An aspartate on a loop of the target, a bacterial acetyltransferase, is cradled by backbone hydrogen bonds from the starting design, a 76-residue minibinder. All structures and binding outcomes here are computed predictions, with no experiment behind them.

Target: MNEIKKDKDKFYIGENSANPIAEITFISTDDNKLIVNHTYVSDSLRGQGIAMKLVEKVIEYARAENKKIVPACSYVDKVMTNKDEYKDILE

Starting binder: QRRRRRRIRRRTQRYKANGETITITTITIIEEDEDGTTTTITITIIITENGETTYYIQDADGNEVDADDDIIALIT

The two are predicted to dock like this:
Amino acid sequence: MNEIKKDKDKFYIGENSANPIAEITFISTDDNKLIVNHTYVSDSLRGQGIAMKLVEKVIEYARAENKKIVPACSYVDKVMTNKDEYKDILE
Amino acid sequence: QRRRRRRIRRRTQRYKANGETITITTITIIEEDEDGTTTTITITIIITENGETTYYIQDADGNEVDADDDIIALIT
Repeated sequence: MNEIKKDKDKFYIGENSANPIAEITFISTDDNKLIVNHTYVSDSLRGQGIAMKLVEKVIEYARAENKKIVPACSYVDKVMTNKDEYKDILE
Repeated sequence: QRRRRRRIRRRTQRYKANGETITITTITIIEEDEDGTTTTITITIIITENGETTYYIQDADGNEVDADDDIIALIT
């Protein structure tokens, strides 16, 4: 089952947070920023758009919490930076 | 022998998370081949207040990249 679950510092797919087969991790700062520092998708999930679905979960979370996203990993930077649709939520 | 042009951009920012200072350094390495093809590697380094260090080395698609000697030198 490819349900995306949440833990304190991540969204993930897998039986538990410690051993995910896909994840996006972040650090919540005291000044309302989410530093998105890592993405991972196992080879078994490739070709299903999982990495982007994880980014979408973080965006939804940031909007709900009134936080700005700081892209601090390569995939999130590629997807979000210099895009008009994310201008309101990027630091 | 292949010719490559390399650009390296380094950014360091400090943040507070639960009162703890966290330092994040992002090193972006952009290599351009003679035909204009670019590749990007990003190194993300996270240092906690007590000095605990985590780093990731990934290409633009998020794949893990093995560190060669040039990349290791940038981390140290």

Swaps are always in the binder. Each mutant is built on, and compared with, the template: the best design so far. Its swaps carry forward only if it becomes the new template.

## Mutant 1

Q: What follows from K16F, T44V and Y56M, on strands 1, 3 and 4?

A: They are predicted to diminish binding sharply. Val44 lacks threonine's hydroxyl and loses the hydrogen bond to the target's Ala72 backbone. Phe16 keeps its backbone bond to target Asp30 but stops packing there, and binder Asn18 and Gly19 let go of that aspartate. Met56 still meets target His38.

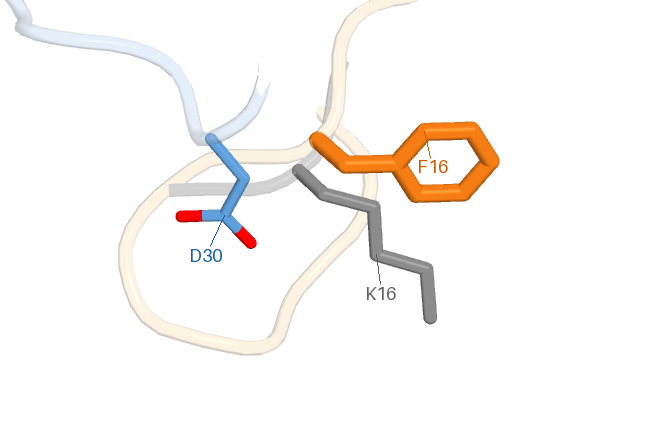
K16F beside target Asp30, with the old side chain gray, the new one orange and the target blue. Throughout, dashed lines are the polar contacts of just the one model drawn; the description keeps to bonds found in a majority of the models.

## Mutant 2

Q: How do Y15L and A17P on strand 1 fare with T42I on strand 3?

A: A large drop in affinity is expected. The binder docks differently: Leu15 loses tyrosine's packing on target Thr29 and Ile35, Pro17 lands on target Glu91, and residue 42 leaves target Ser74 for Thr25 and His38. Proline, lacking a backbone NH, may disturb the strand.

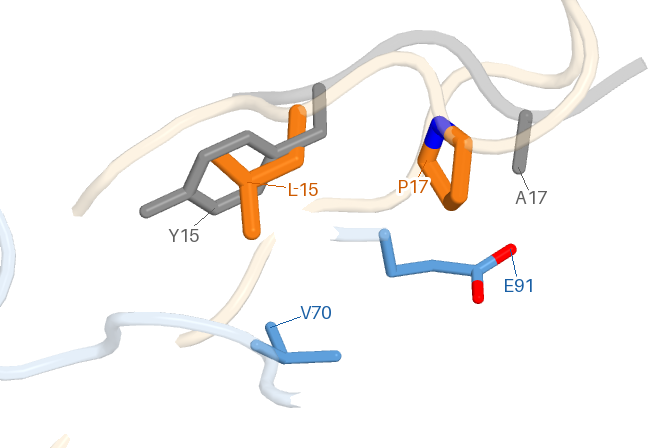
Y15L and A17P with target Val70 and Glu91, the old binder overlaid on the new pose.

## Mutant 3

Q: What do Q13R and A17K do on strand 1?

A: Predicted binding is essentially unchanged, so the template stays. Arg13 gains a salt bridge to target Glu91. Lys17 reaches further than alanine, packing on target Ile27 and bonding to the Ser28 backbone. Added contacts do not guarantee a gain.

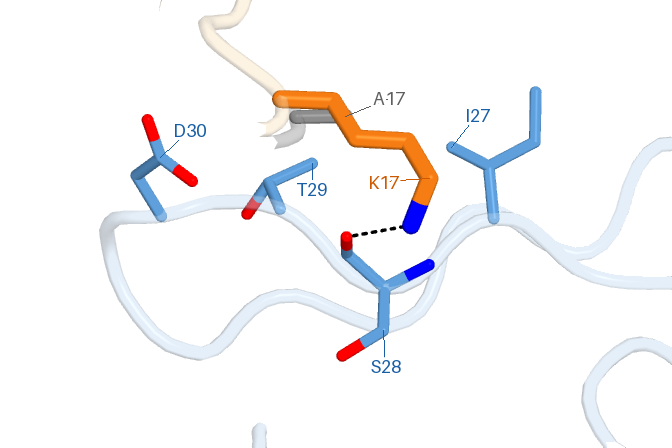
A17K beside target Ile27, Ser28, Thr29 and Asp30.

## Mutant 4

Q: What about Q58E on strand 4, with D59H and D61S in the following loop?

A: This mutant is expected to reduce affinity. Residue 58 shifts its hydrogen bonding from target Thr39 to Ser74, while His59 loses its backbone bond to that serine. Uncharged Ser61 gives up the salt bridge to target Lys78.

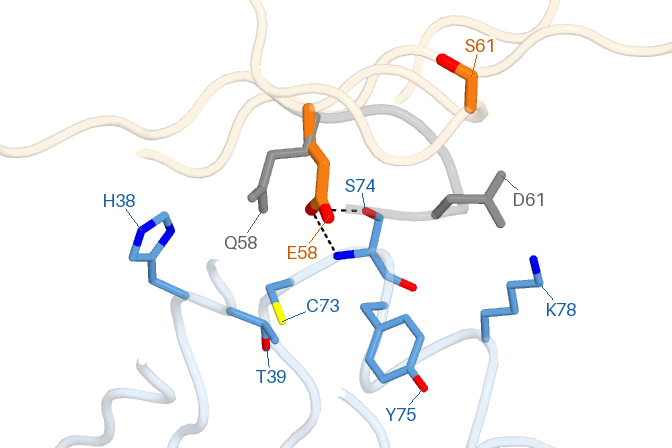
Q58E and D61S near target Thr39, Ser74 and Lys78.

## Mutant 5

Q: How does K16H on strand 1 combine with the loop swap D59H?

A: The pair is predicted to diminish binding. Both positions keep their backbone bonds, to target Asp30 and Ser74 respectively, and His16 trades packing on Asp30 for another hydrogen bond. The contacts leave the decline unexplained.

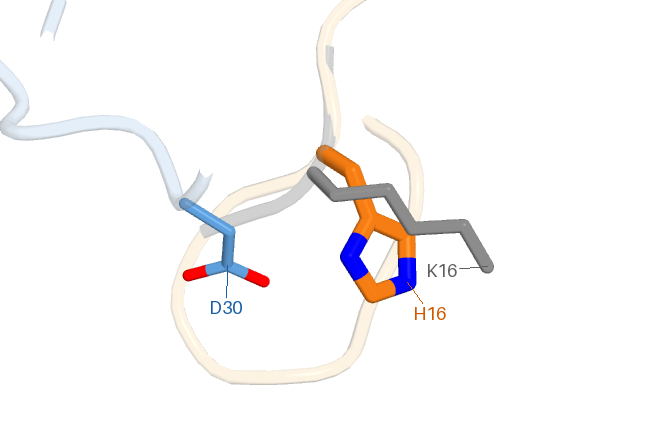
K16H beside target Asp30.

## Mutant 6

Q: What happens with the loop swaps N18L and A60L, plus Y56I on strand 4?

A: Affinity is expected to fall steeply. Yet Leu18 retains the backbone bond to target Asp30, Ile56 still rests on target His38, and Leu60 only grazes the target's helix. Exposed hydrophobic side chains might be costly, but the contacts show no cause.

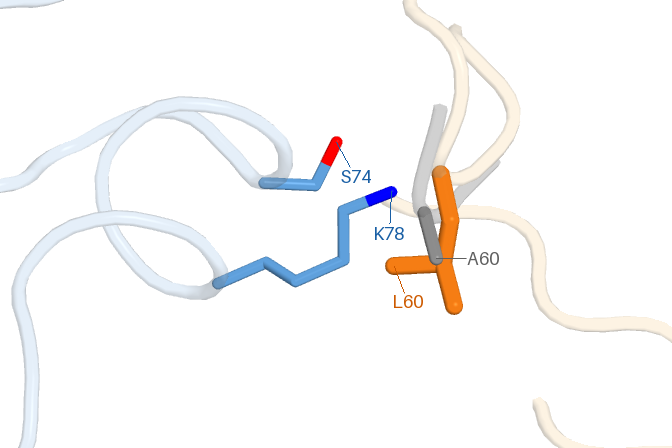
A60L near target Ser74 and Lys78.

## Mutant 7

Q: Where do A17M on strand 1, N18D just beyond it and T44S on strand 3 lead?

A: They are expected to reduce affinity. Met17 adds packing on target Ile27, and Ser44 preserves the hydroxyl bond to target Ala72. However, Asp18 puts a negative charge beside target Asp30, a plausible source of repulsion.

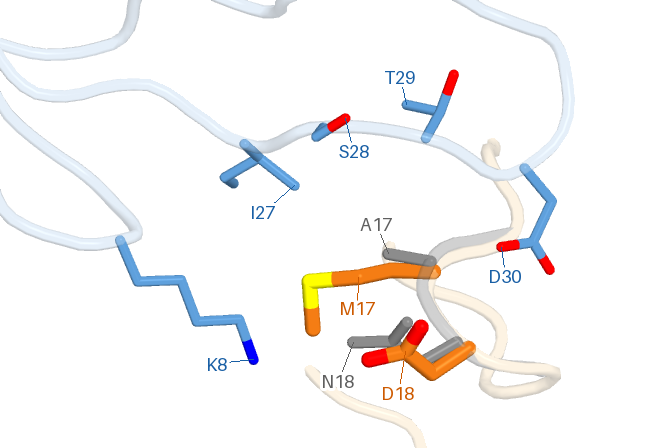
A17M and N18D near target Ile27 and Asp30.

## Mutant 8

Q: How do the loop swaps G19Q and D59E fare with Y56F on strand 4?

A: Diminished binding is predicted. The backbone bonds to target Asp30 and Ser74 survive, and Phe56 packs on target Asn37 as well as His38. The loop may miss glycine's flexibility, though the contacts do not settle this.

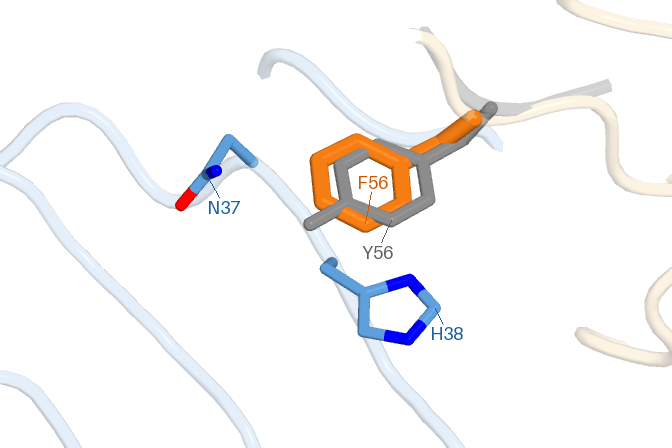
Y56F beside target Asn37 and His38.

## Mutant 9

Q: What comes of T44I on strand 3, with A60Q and D61S in the loop?

A: The trio is predicted to diminish binding. Ile44 packs on target Ala72 but cannot hydrogen bond to it, and Ser61 forfeits the salt bridge to target Lys78. Gln60, like alanine, makes only glancing contact.

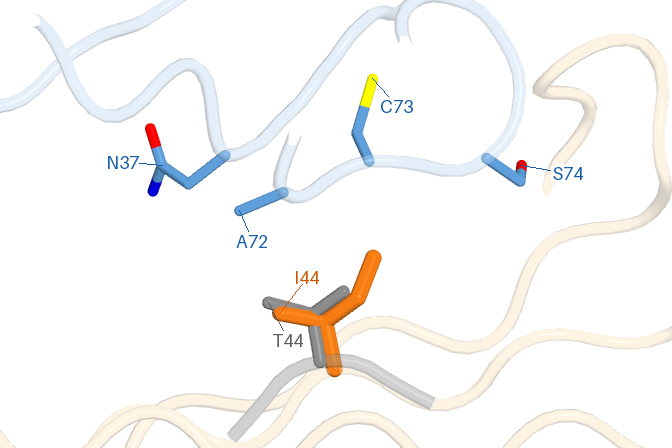
T44I near target Asn37, Ala72, Cys73 and Ser74.

## Mutant 10

Q: What if I46Q on strand 3 accompanies the loop swap D59L?

A: The mutant is expected to reduce affinity greatly. Gln46 hydrogen bonds to target Asn37, where isoleucine packed, and touches target Ile27. Leu59 loses the backbone bond to target Ser74, and binder Asp61 parts from target Lys78, suggesting a displaced loop.

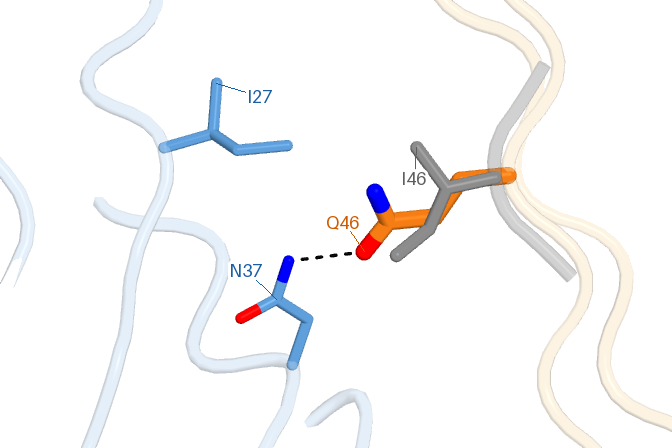
I46Q with target Ile27 and Asn37.

## Mutant 11

Q: How does A17K on strand 1 do alongside E31D on strand 2 and E64D in a loop?

A: These swaps are predicted to boost binding, and the mutant becomes the template. Lys17 again lays its long side chain on target Ile27 and bonds to the Ser28 backbone, while binder Ala60 bonds to target Lys78. The new aspartates make little or no contact. Lysine looks the likeliest contributor, although it brought no net gain alongside Q13R.

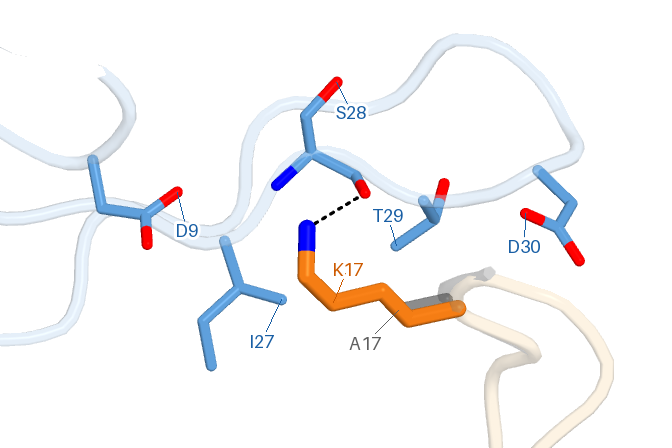
A17K near target Ile27, Ser28 and Asp30.

## Mutant 12

Q: What results from Q13R and Q58R, on strands 1 and 4, plus the loop swap A60E?

A: Predicted binding diminishes markedly. Arg13 again pairs with target Glu91, but Arg58 loses glutamine's bond to the target's Thr39 backbone, lying on His38 and Tyr40 instead. Glu60 packs on target Lys78 without alanine's backbone bond.

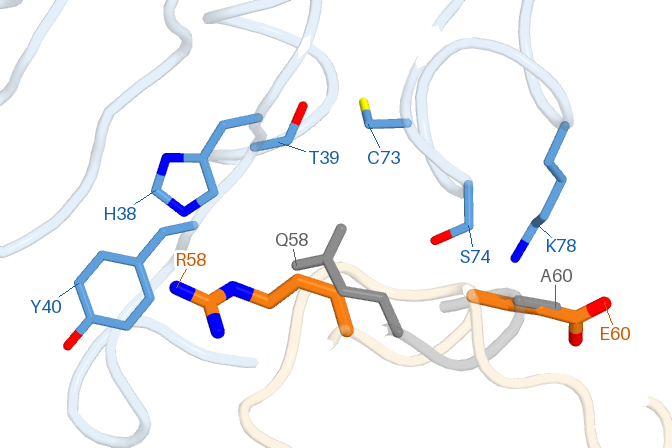
Q58R and A60E near target His38, Thr39, Tyr40 and Lys78.

## Mutant 13

Q: And I46V and Q58E, on strands 3 and 4, with D64Y in the loop?

A: A substantial reduction in affinity is expected. Val46 packs on target Ile27 and Asn37, and Tyr64 gains contacts with target His38 and Tyr40. Glu58 keeps the His38 bond but loses target Thr39, probably because a carboxylate cannot donate a hydrogen bond to a backbone carbonyl.

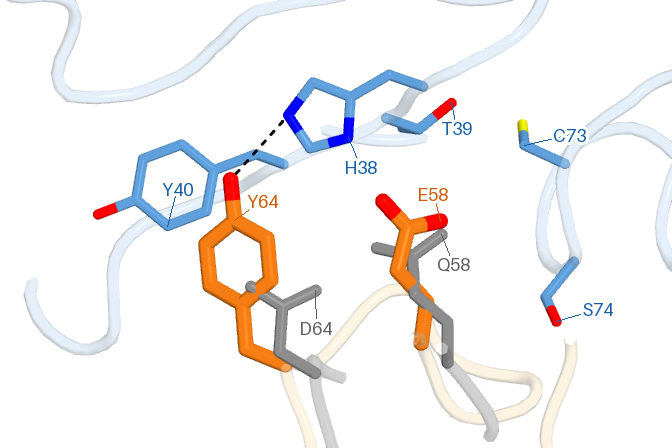
Q58E and D64Y near target His38, Thr39 and Tyr40.

## Mutant 14

Q: What do I24L and T26I do on strand 2?

A: Together they are expected to enhance affinity, giving a new template. Leu24 packs on target Ala72, whereas Ile24 lay against target Ile35. Ile26 keeps threonine's contact with Ala72 using a wholly nonpolar side chain, which likely suits this hydrophobic patch. Binder Tyr15 also gains a hydrogen bond to target Glu91.

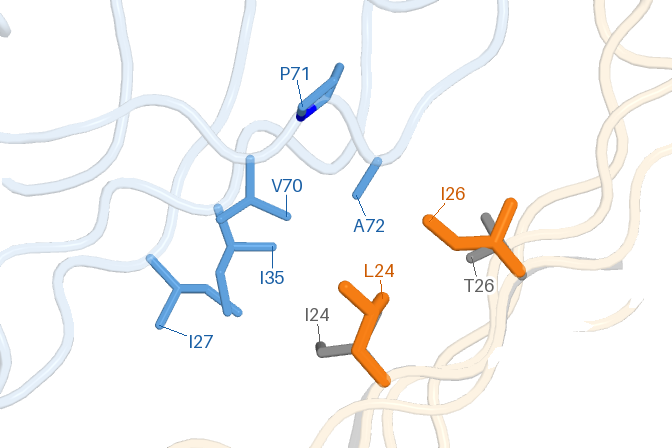
I24L and T26I near target Ile35, Val70, Pro71 and Ala72.

## Mutant 15

Q: How do T48D and Q58K, on strands 3 and 4, fare with the loop swap G62Y?

A: They are predicted to diminish binding severely. Tyr62 packs widely, on target Thr39, Val41, Arg46, Ala51 and Tyr75, where glycine hardly touched. But Lys58 lacks glutamine's bonds to target His38 and Thr39, and binder Lys17 releases target Ser28. Residue 48 has no steady contact before or after.

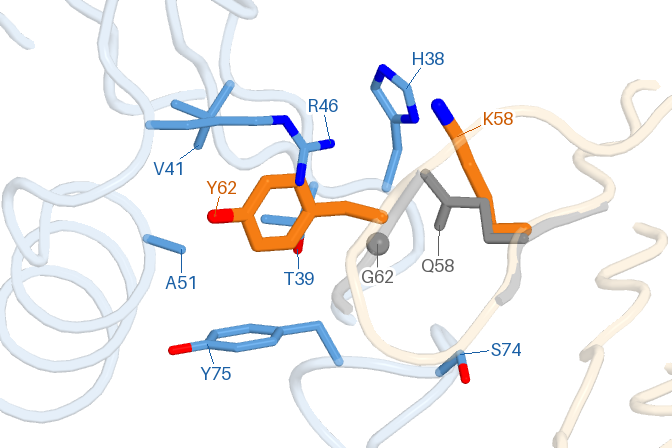
Q58K and G62Y near target His38, Thr39, Arg46 and Tyr75.

## Mutant 16

Q: What if Q58K and G62Y come with the loop swap D64E instead?

A: This combination is predicted to boost binding and becomes the template. Lys58 now preserves the bonds to target His38 and Thr39, and Tyr62 settles on the target's helix at Ser74, Tyr75 and Lys78. That packing may offset the bonds lost by binder Asp59 and Asp61. Glu64 merely brushes His38. The contrast with mutant 15 involves both positions 48 and 64, so neither is singled out.

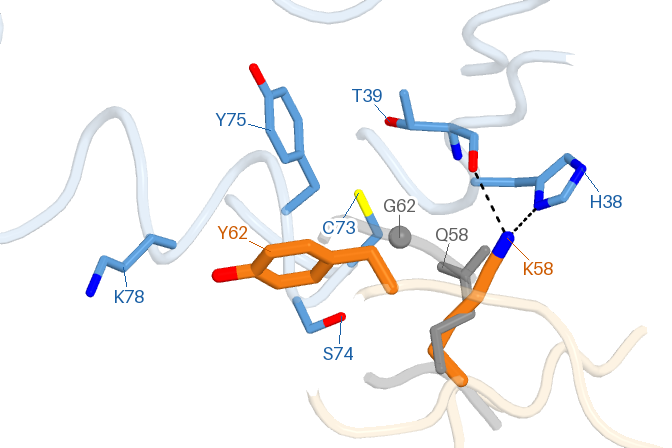
Q58K and G62Y near target His38, Thr39, Ser74, Tyr75 and Lys78.

## Mutant 17

Q: What is the effect of Q13Y on strand 1 and K58L on strand 4?

A: Affinity is expected to drop heavily. The complex cannot be modelled reliably, so the new contacts are unknown. Gln13 only skimmed target Val70 and Glu91, while leucine's side chain cannot supply Lys58's hydrogen bonds.

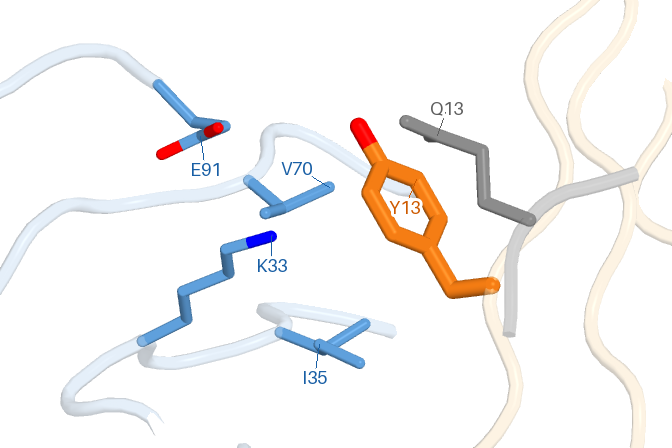
Q13Y with target Lys33, Ile35, Val70 and Glu91.

## Mutant 18

Q: How about R11L, I26F and Y56M, on strands 1, 2 and 4?

A: They are expected to reduce affinity considerably. Phe26, perhaps too bulky, leaves target Ala72, as does binder Leu24. Met56 slides from target His38 to Cys73 and Ser74, and Leu11 loses arginine's faint contact with target Pro71.

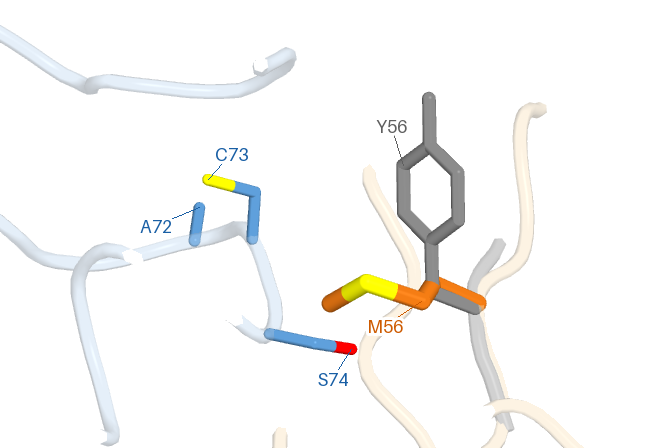
Y56M with target Ala72, Cys73 and Ser74, the old binder overlaid on the new pose.

## Mutant 19

Q: What follows from Q13N and K16N on strand 1, with T44V on strand 3?

A: Much diminished binding is predicted. Asn13 makes no steady contact, and Asn16 holds target Asp30 as lysine did. Val44 loses both the hydrogen bond to target Ala72 and the packing on target Asn37, the most visible cost.

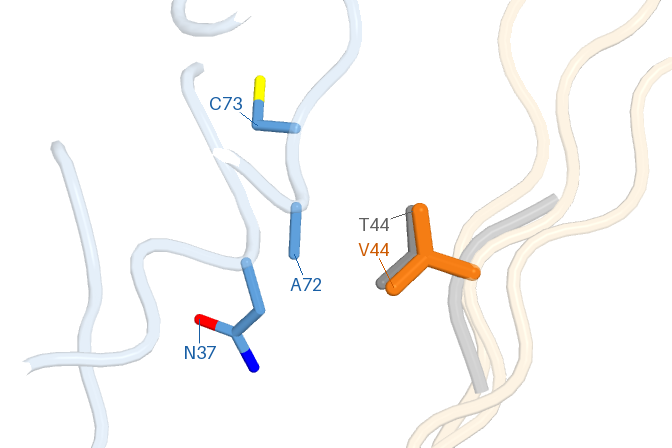
T44V near target Asn37, Ala72 and Cys73.

## What the target favors

Mutant 16 is the best design overall, with a confidently modelled interface and far better predicted binding than the start. It carries A17K, I24L, T26I, E31D, Q58K and G62Y, with position 64 back at glutamate.

Final binder: QRRRRRRIRRRTQRYKKNGETITLTIITIIDEDEDGTTTTITITIIITENGETTYYIKDADYNEVDADDDIIALIT

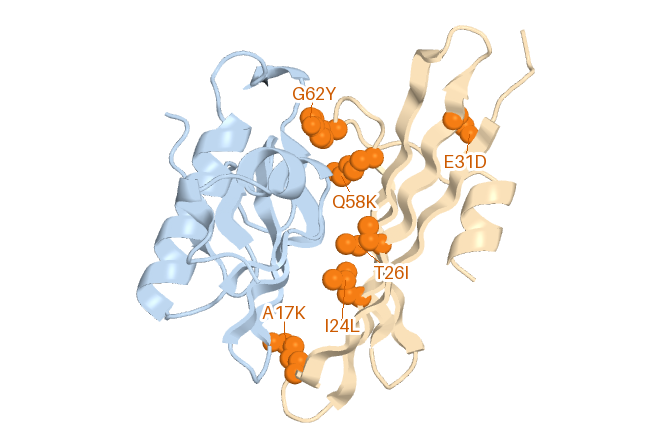
The final complex, with the target pale blue, the binder pale orange and side chains that differ from the start as orange spheres.

The predictions favor a binder whose Lys16, Asn18 and Gly19 hold target Asp30 through their backbone. Beside them, Lys17 reaches target Ile27 and Ser28, and Tyr15 covers target Ile35 and Val70 while bonding to Glu91.

Around target Ala72, they favor aliphatic side chains at binder positions 24 and 26, and threonine at 44 for both packing and a hydrogen bond. Binder Thr42 and Ile46 add packing on target Ser74 and Ile27. Near target His38 and Thr39, the preference is for tyrosine at 56 and a donor, glutamine or lysine, at 58. Tyrosine at 62 suits the target's helix, though only in some sequence contexts.

The predictions argue against proline at binder position 17, a negative charge at 18, a bulky ring at 26, purely nonpolar side chains at 44, and glutamate, arginine or leucine at 58. Every swap was tried in combination, so these preferences remain inferences.